# Designing a nanobody against an HTH cro/C1-type domain protein

The target is an HTH cro/C1-type domain-containing protein from Eubacteriales: MTINQAFSIRVRAILKEKKMTQYRLEQATGLYHSTMTSILGAKTKASNFKSMALIIRALGYTVTDFFNDPVFDLDNLEIE

The starting nanobody, numbered sequentially along its chain: QVQLQESGGGLVQAGGSLRLSCAASGQTDNLIYMGWFRQAPGKEREFVALILWDSGLTYYADSVQGRFTISRDNAETTVYLQMNSLKPEDTAVYYCAANQLTSSSGYGSTEYWGQGTQVTVSS

Predicted complex (target, then binder):
């Protein structure tokens, strides 16, 4: 899987655990619905780190805690 | 908390097909995905395919796209990998993986691995 897919998987997992909607995440980040839908569908080919940082903060995570998950194990990612 | 049992590996000639199965048992609620990885002798483990448990969305490695199909049975918490048009390069130990939300604390997930099943594709 790609890094963008891993990011989407992690965000979806946190939303599920917190019982938080995509709409609430959009309100908390100020990101447009189209932008959030593209990110959660893993449609972006290049990472926009600013958008990622807004999402991570809105979920109540530090960058360290957000990425401390097996889904980001580089051995399992396609990074070429 | 989750146990994974693979089956369906074996020896097959190039161009042939195999179907792998992986049954999950134990506490199988809150799965994020199940999927398949493989490791050939002397190589690093590589991603093959996964299926997101809630949505049913599937992802494939480029090397298997169009030849392999991942599917699931929610009732039995089982995933399948249909492998068609097999090549000698597909020879590897295939590992089932499951990713599950860690309960209570709200942090992270736990990844579980099966014991692996050998697939050998002869030319």
């Amino acid at each position: 899987m790609t890094i963008n897919q891993a990011f989407s998987i992690r965000v979806r997992a946190i939303l599920k655990e917190k019982k938080m909607t995509q709409y609430r995440l959009e309100q908390a980040t100020g990101l447009y619905h189209s932008t959030m839908t593209s990110i959660l569908g893993a449609k972006t080919k290049a990472s926009n780190f600013k958008s990622m940082a807004l999402i991570i903060r809105a979920l109540g995570y530090t960058v360290t805690d957000f990425f401390n998950d097996p889904v980001f194990d580089l051995d399992n990612l396609e990074i070429e | 908390q989750v146990q994974l049992q693979e089956s369906g590996g074996g020896l097959v000639q190039a161009g042939g097909s195999l179907r792998l199965s992986c049954a999950a048992s134990g506490q199988t609620d809150n799965l994020i995905y199940m999927g398949w990885f493989r490791q050939a002798p002397g190589k690093e483990r590589e991603f093959v395919a996964l299926i997101l448990w809630d949505s049913g969305l599937t992802y494939y490695a480029d090397s298997v796209q169009g030849r392999f199909t991942i599917s699931r049975d929610n009732a039995e918490t089982t995933v399948y990998l249909q492998m068609n048009s097999l090549k000698p390069e597909d020879t590897a130990v295939y590992y089932c993986a499951a990713n599950q939300l860690t309960s209570s604390s709200g942090y992270g997930s736990t990844e579980y691995w099966g014991q692996g099943t050998q697939v050998t594709v002869s030319s």

Structures and binding changes here are computed predictions for each variant, not measurements.

## L31→Y, I32→V and S109→N

In the binder's CDR1, L31 grazes target K16 and I32 rests on target A13, while S109 in CDR3 hydrogen-bonds to target D69. Do L31→Y, I32→V and S109→N make a better, worse or equivalent predicted binder?

A worse one. The variant has no reliable modelled placement, and the changes cannot be judged separately. The starting sequence remains the working design.

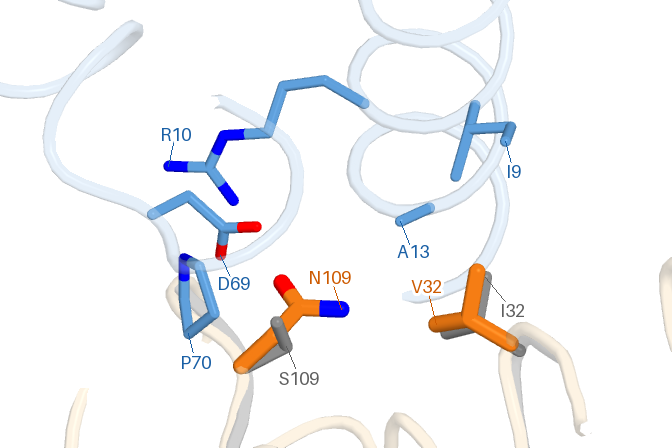
S109→N and I32→V, laid onto the earlier pose near target A13 and D69, with old side chains gray, new ones orange and target residues blue. Throughout, dashed lines are the polar contacts of just the one model drawn; some don't hold up in repeat predictions, and the text doesn't count them.

## E111→L

CDR3 residue E111 lies against target P70. What is the predicted consequence of E111→L?

Reduced binding, so the change is dropped. No convincing complex emerges, which the old contact does not explain, since leucine should suit a proline surface.

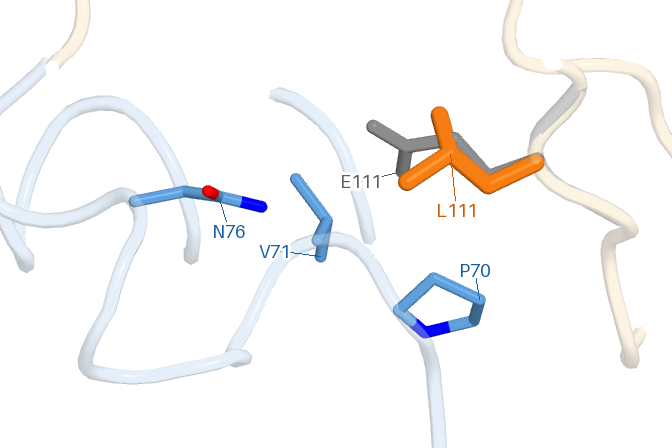
E111→L, laid onto the earlier pose near target P70, V71 and N76.

## D54→S and Y59→D

In CDR2, D54 forms a salt bridge with target K16, and Y59 covers target Q5 and I9. In which direction do D54→S and Y59→D push predicted binding?

Downward, leaving the pose uncertain. Losing either the charge pair or the aromatic cover could be responsible, and neither change is kept.

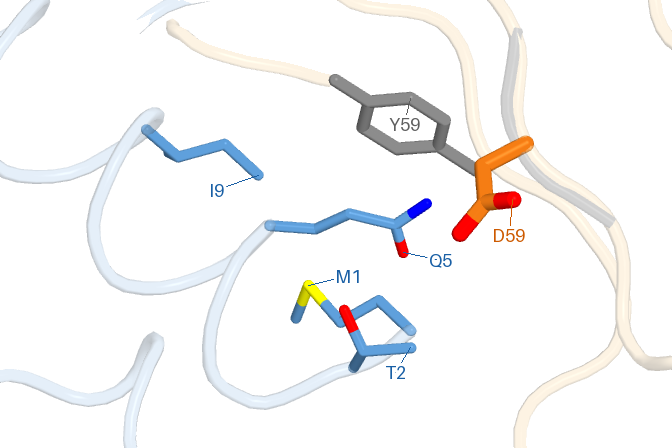
Y59→D, laid onto the earlier pose near target Q5 and I9.

## S103→R and G108→R

In CDR3, S103 has no lasting contact, and G108 only brushes target R10 and D69. With S103→R and G108→R, is the predicted binder better, worse or equivalent?

Better, and both enter the working design. R103 forms a salt bridge with target E17, and R108 lies against target N68. Binder Y107 gains contact with target K18, while binder L101 loses target A13 and K16. The long arginines probably reach surface that small residues cannot, though their individual contributions are unknown.

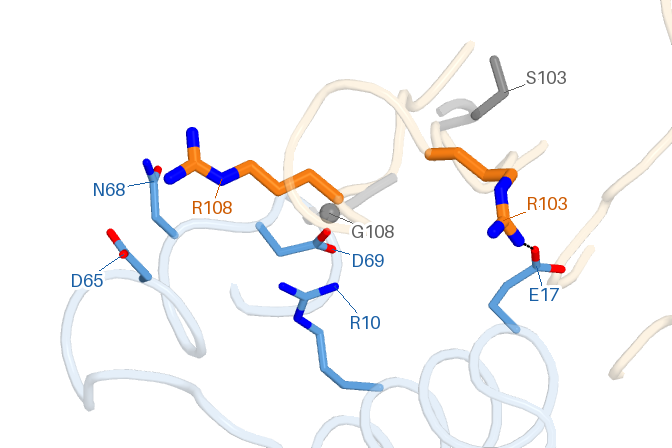
G108→R and S103→R, with target E17, N68 and D69.

## S109→R

Binder S109 hydrogen-bonds to target D69 through both backbone and side chain. What does S109→R mean for predicted binding?

Greatly reduced binding, with no dependable pose, so serine stays. Arginine might seem a natural partner for aspartate, but this site probably favors a small hydroxyl group held close to D69.

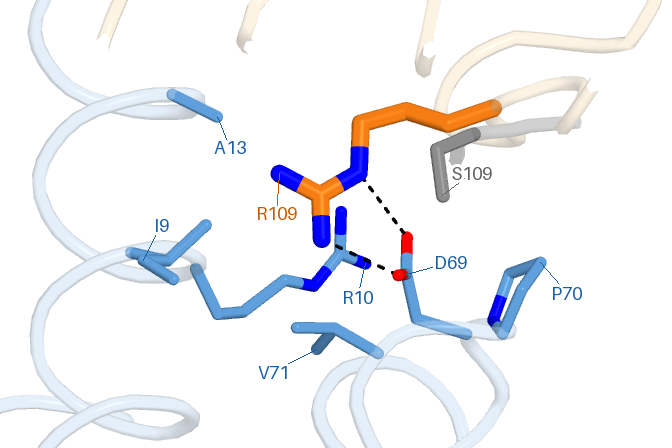
S109→R, with target R10, D69 and P70.

## N99→S

N99 in CDR3 makes glancing contact with target P70 and V71. Which way does N99→S move predicted binding?

Nowhere; it stays about the same, and the change is not adopted. Serine makes no persistent contact, suggesting that the asparagine contributes little.

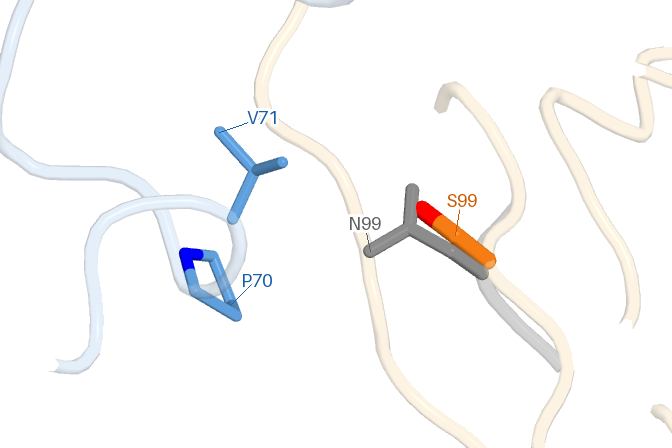
N99→S, with target P70 and V71.

## T110→K

T110 in CDR3 only skims target P70. Is T110→K predicted to give a better, worse or equivalent binder?

A better binder, which becomes the working design. Lysine also just skims P70, so the contacts do not explain the gain. Positive charge near this acidic stretch of the target is one possibility.

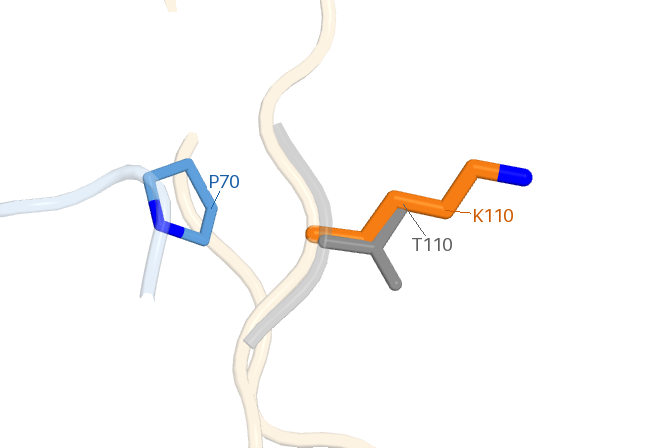
T110→K, with target P70.

## L52→F, L101→I and Y107→E

L52 in CDR2 touches target I9, and L101 in CDR3 touches target A13 and E17. Binder Y107 lies across target I14, E17 and K18, its backbone hydrogen-bonded to target R10. What is the expected effect of L52→F, L101→I and Y107→E?

Much weaker predicted binding and no credible pose, so all are discarded. Glutamate near target E17 may be repelled, but the reshaped hydrophobic side chains could also be at fault.

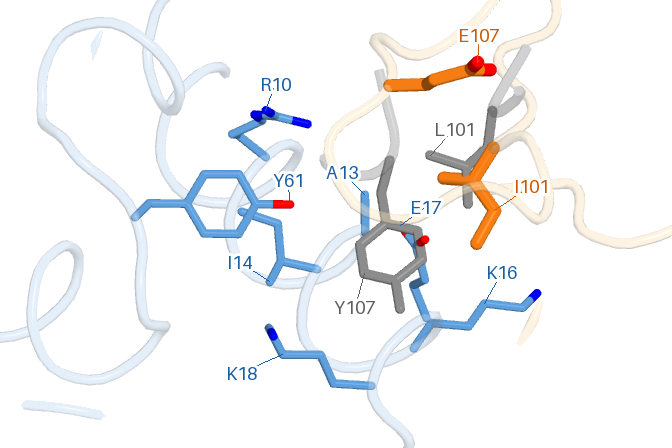
Y107→E and L101→I, with target A13, I14, E17 and K18.

## Y33→F

Y33 in CDR1 sits against target M1 and I9. In which direction does Y33→F push predicted binding?

Neither way to any real degree, and tyrosine stays. Phenylalanine keeps I9 but loses M1, and binder E111 now lies near the like-charged target D73. The hydroxyl appears dispensable.

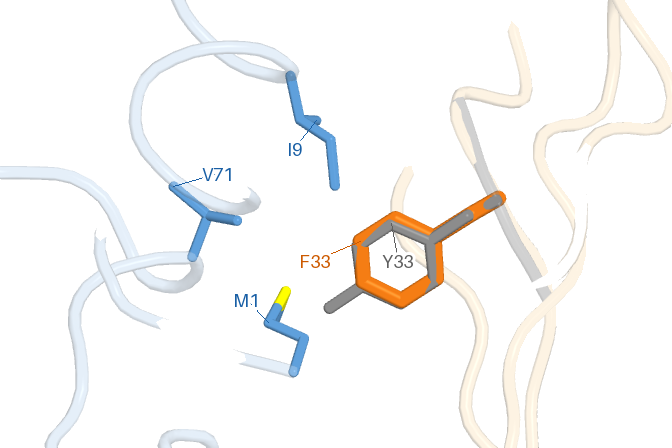
Y33→F, with target M1 and I9.

## D54→N

Binder D54 pairs with the positive charge of target K16. Does D54→N leave a better, worse or equivalent predicted binder?

A far worse one, with no trustworthy placement, and it is set aside. Asparagine keeps roughly the same shape without the charge, which points to the salt bridge as an anchor.

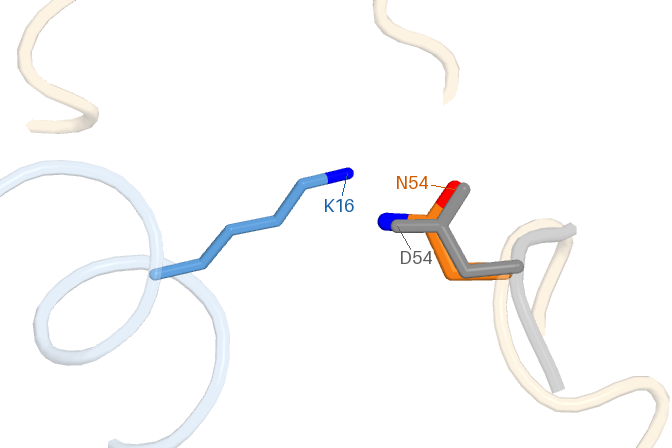
D54→N, laid onto the earlier pose beside target K16.

## N99→L

Binder N99 still sits at the fringe of target P70 and V71. What is the predicted consequence of N99→L?

Enhanced binding, and the working design takes the change. Leucine settles against V71, although binder E111 comes near the like-charged target D73. A larger nonpolar side chain probably covers the valine in a way that asparagine and serine cannot.

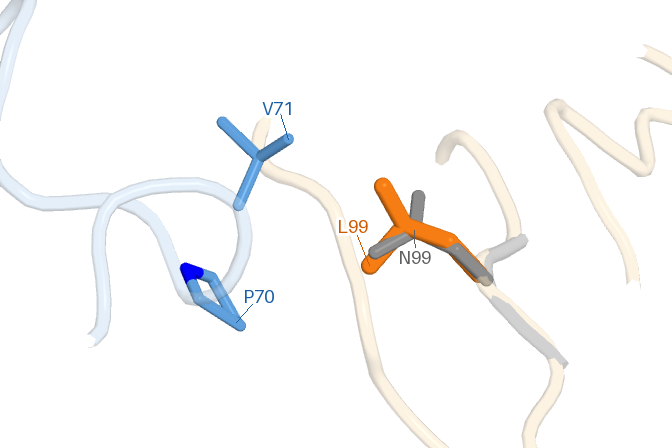
N99→L, with target P70 and V71.

## Y59→L

In the working design, binder Y59 leans on target Q5. Where does Y59→L send predicted binding?

Sharply downward, so tyrosine stays. Leucine still touches Q5, and binder D54 adds packing against target K16, so the contacts do not account for the loss. The broad aromatic ring may provide a fit that leucine lacks.

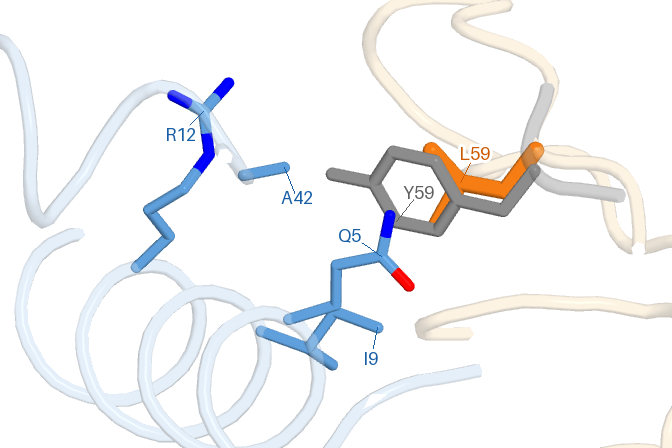
Y59→L, with target Q5, I9 and R12.

## T102→L, Y107→L and E111→L

In CDR3, T102 has no stable contact, while Y107 lies on target E17 and K18 with a backbone hydrogen bond to target R10. Binder E111 touches target P70, hydrogen-bonds to target N76 and sits near target D73. Do T102→L, Y107→L and E111→L give a better, worse or equivalent predicted binder?

A better one, and all three are carried forward. L102 remains free of the target, L107 preserves the tyrosine's contacts, and L111 keeps only P70. Binder D54 gains packing on target K16 and binder S109 on P70, while binder G106 loses its backbone bond to R10.

Relief of repulsion from D73 may help, but no single change can be credited. E111→L alone lowered predicted binding in the starting design, so its effect may depend on its neighbours.

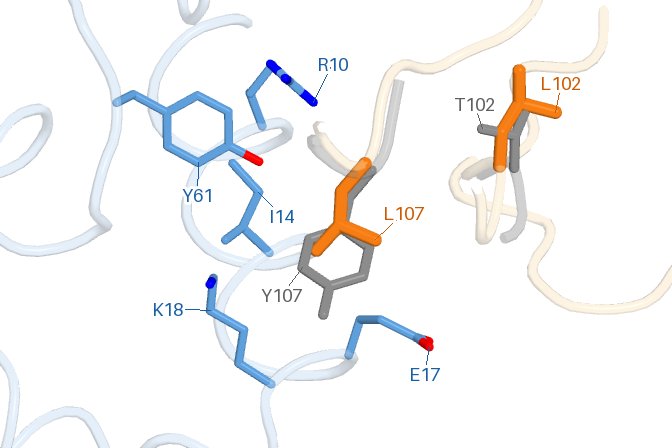
Y107→L and T102→L, with target R10, E17 and K18.

## L107→V

Binder L107 spans target E17 and K18, and its backbone bonds to target R10. What does L107→V do to predicted binding?

It reduces it, and leucine stays. Valine keeps R10 and E17 but trades K18 for target I14. Binder I32 and L101 both lose target A13, and binder D54 loses its packing on target K16. The shorter, branched side chain may shift how the loops sit against this helix.

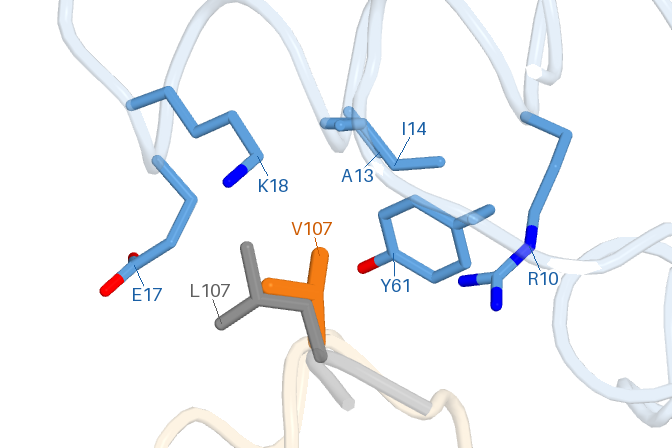
L107→V, with target I14, E17 and K18.

## R108→S and S109→H

Binder R108 rests on target N68, while binder S109 hydrogen-bonds to target D69 and touches target P70. In which direction do R108→S and S109→H push predicted binding?

Steeply downward, with no reliable complex, and both are dropped. Crowding at position 109 would fit the earlier arginine result, though shortening R108 may also contribute.

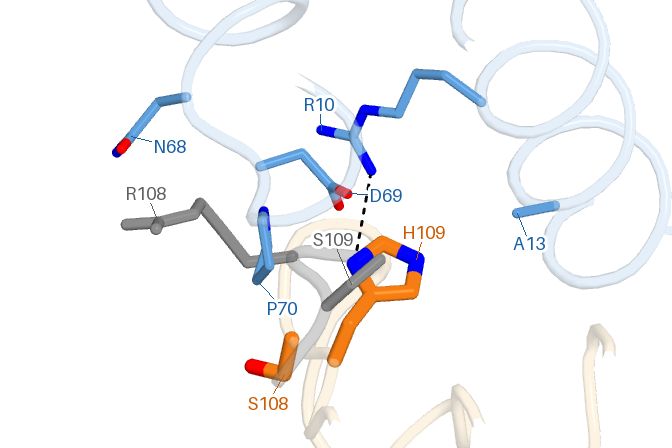
S109→H and R108→S, with target N68, D69 and P70.

## G106→Y, L107→Y and S109→G

In CDR3, the backbone of G106 bonds to target Y61, L107 contacts target R10, E17 and K18, and S109 holds target D69 and P70. Is the predicted binder better, worse or equivalent after G106→Y, L107→Y and S109→G?

Worse, so the working design stands. Y106 keeps Y61, adds a backbone bond to R10 and touches target D65, while Y107 matches the leucine's contacts. G109 retains only the backbone bond to D69, and binder L101 loses target A13. The missing serine hydroxyl may outweigh the additions, but this trial does not isolate it.

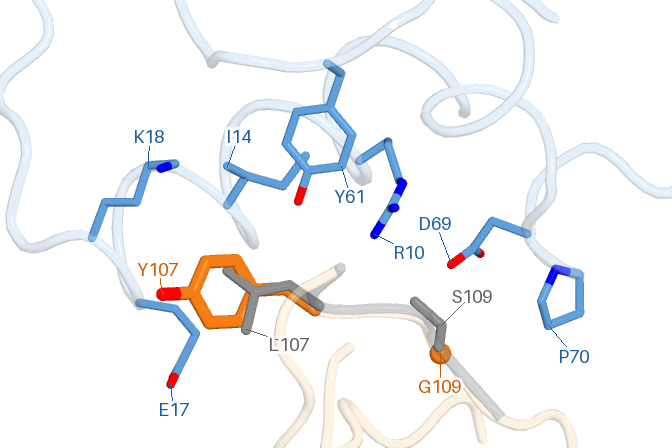
L107→Y and S109→G, with target E17, K18, D69 and P70.

## L101→M

Binder L101 nestles against target A13 and E17. What is the predicted consequence of L101→M?

Essentially unaltered binding, and leucine is retained. Methionine touches the same residues, suggesting that either nonpolar chain can fill this spot.

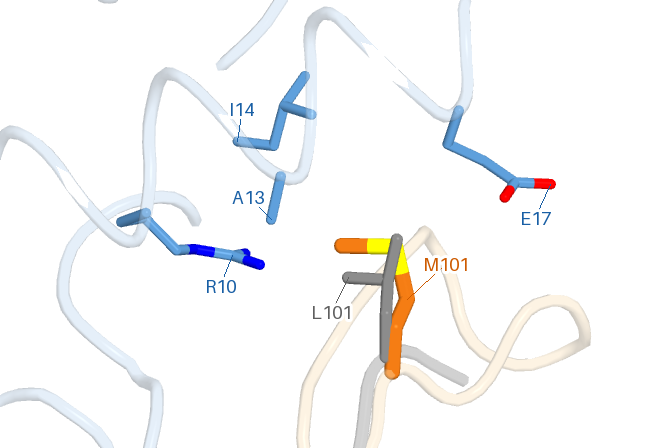
L101→M, with target A13 and E17.

## N30→R and R108→M

N30 in CDR1 grazes target E17, and binder R108 lies along target N68. Which way do N30→R and R108→M move predicted binding?

Far downward, and neither is kept. R30 forms a salt bridge with E17, but binder R103 loses its own, and M108 finds no lasting contact. Binder L101 also loses target A13, and binder L107 loses target K18. The new salt bridge seems merely to replace an existing one while packing elsewhere suffers.

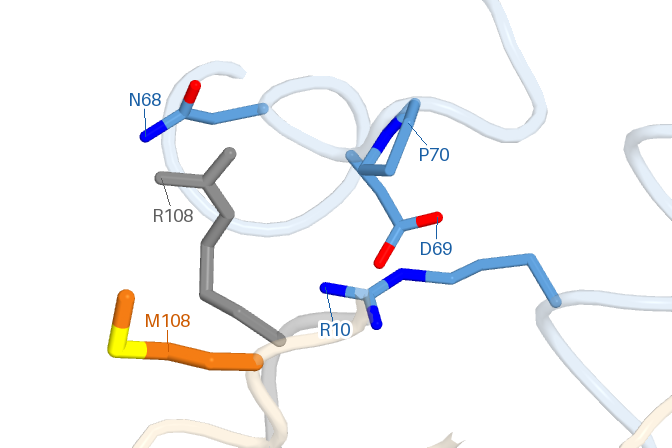
R108→M, with target N68 and D69.

## D54→Y, Y59→N and L111→T

Binder D54 packs and pairs with target K16, binder Y59 covers target Q5 and I9, and binder L111 touches target P70. Do D54→Y, Y59→N and L111→T make a better, worse or equivalent predicted binder?

A much worse one, in a different pose, and the changes are discarded. Y54 has no steady partner, N59 hydrogen-bonds to and lies against target R12, and the backbone of T111 bonds to target N76. Losing the CDR2 anchors plausibly lets the nanobody shift, since single changes at 54 and 59 were each costly.

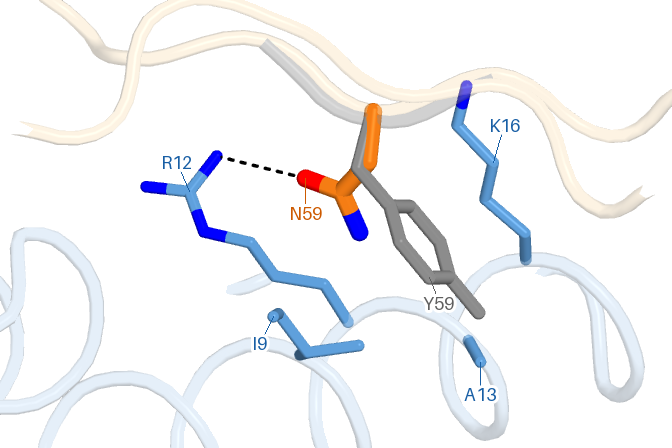
Y59→N, with the old binder laid onto the new pose near target I9, R12 and K16.

## What does this target want from a binder?

The best design carries N99→L, T102→L, S103→R, Y107→L, G108→R, T110→K and E111→L, all in CDR3. It is predicted to bind far better than the start, with a confidently modelled interface.

Its sequence is: QVQLQESGGGLVQAGGSLRLSCAASGQTDNLIYMGWFRQAPGKEREFVALILWDSGLTYYADSVQGRFTISRDNAETTVYLQMNSLKPEDTAVYYCAALQLLRSSGLRSKLYWGQGTQVTVSS

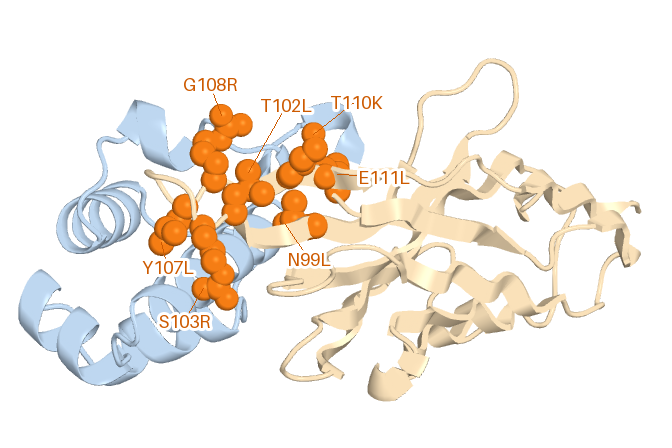
The whole final complex, with the target pale blue, the binder pale orange and side chains that differ from the start as orange spheres.

Along the target's helical face from Q5 to K18, the predictions favor a negative charge at binder position 54 for target K16, and tyrosine at 59 over target Q5 and I9. Leucine or methionine suits position 101 against target A13 and E17, and leucine beats valine at 107. Arginines at 103 and 108, reaching target E17 and N68, are favored as a pair.

Around target D69 to V71, they favor serine at binder position 109, leucine at 99 and, for unclear reasons, lysine at 110. Leucines at 102 and 111 have support only in combination with L107. The binder's framework also meets the target, with F47 at target M1 and E78, and F37, R45 and W113 at target N76, though no trial tests these positions.

The predictions argue against neutralizing binder D54, removing the ring of Y59 or enlarging S109. They also caution against trusting a new contact that arrives at the expense of established ones.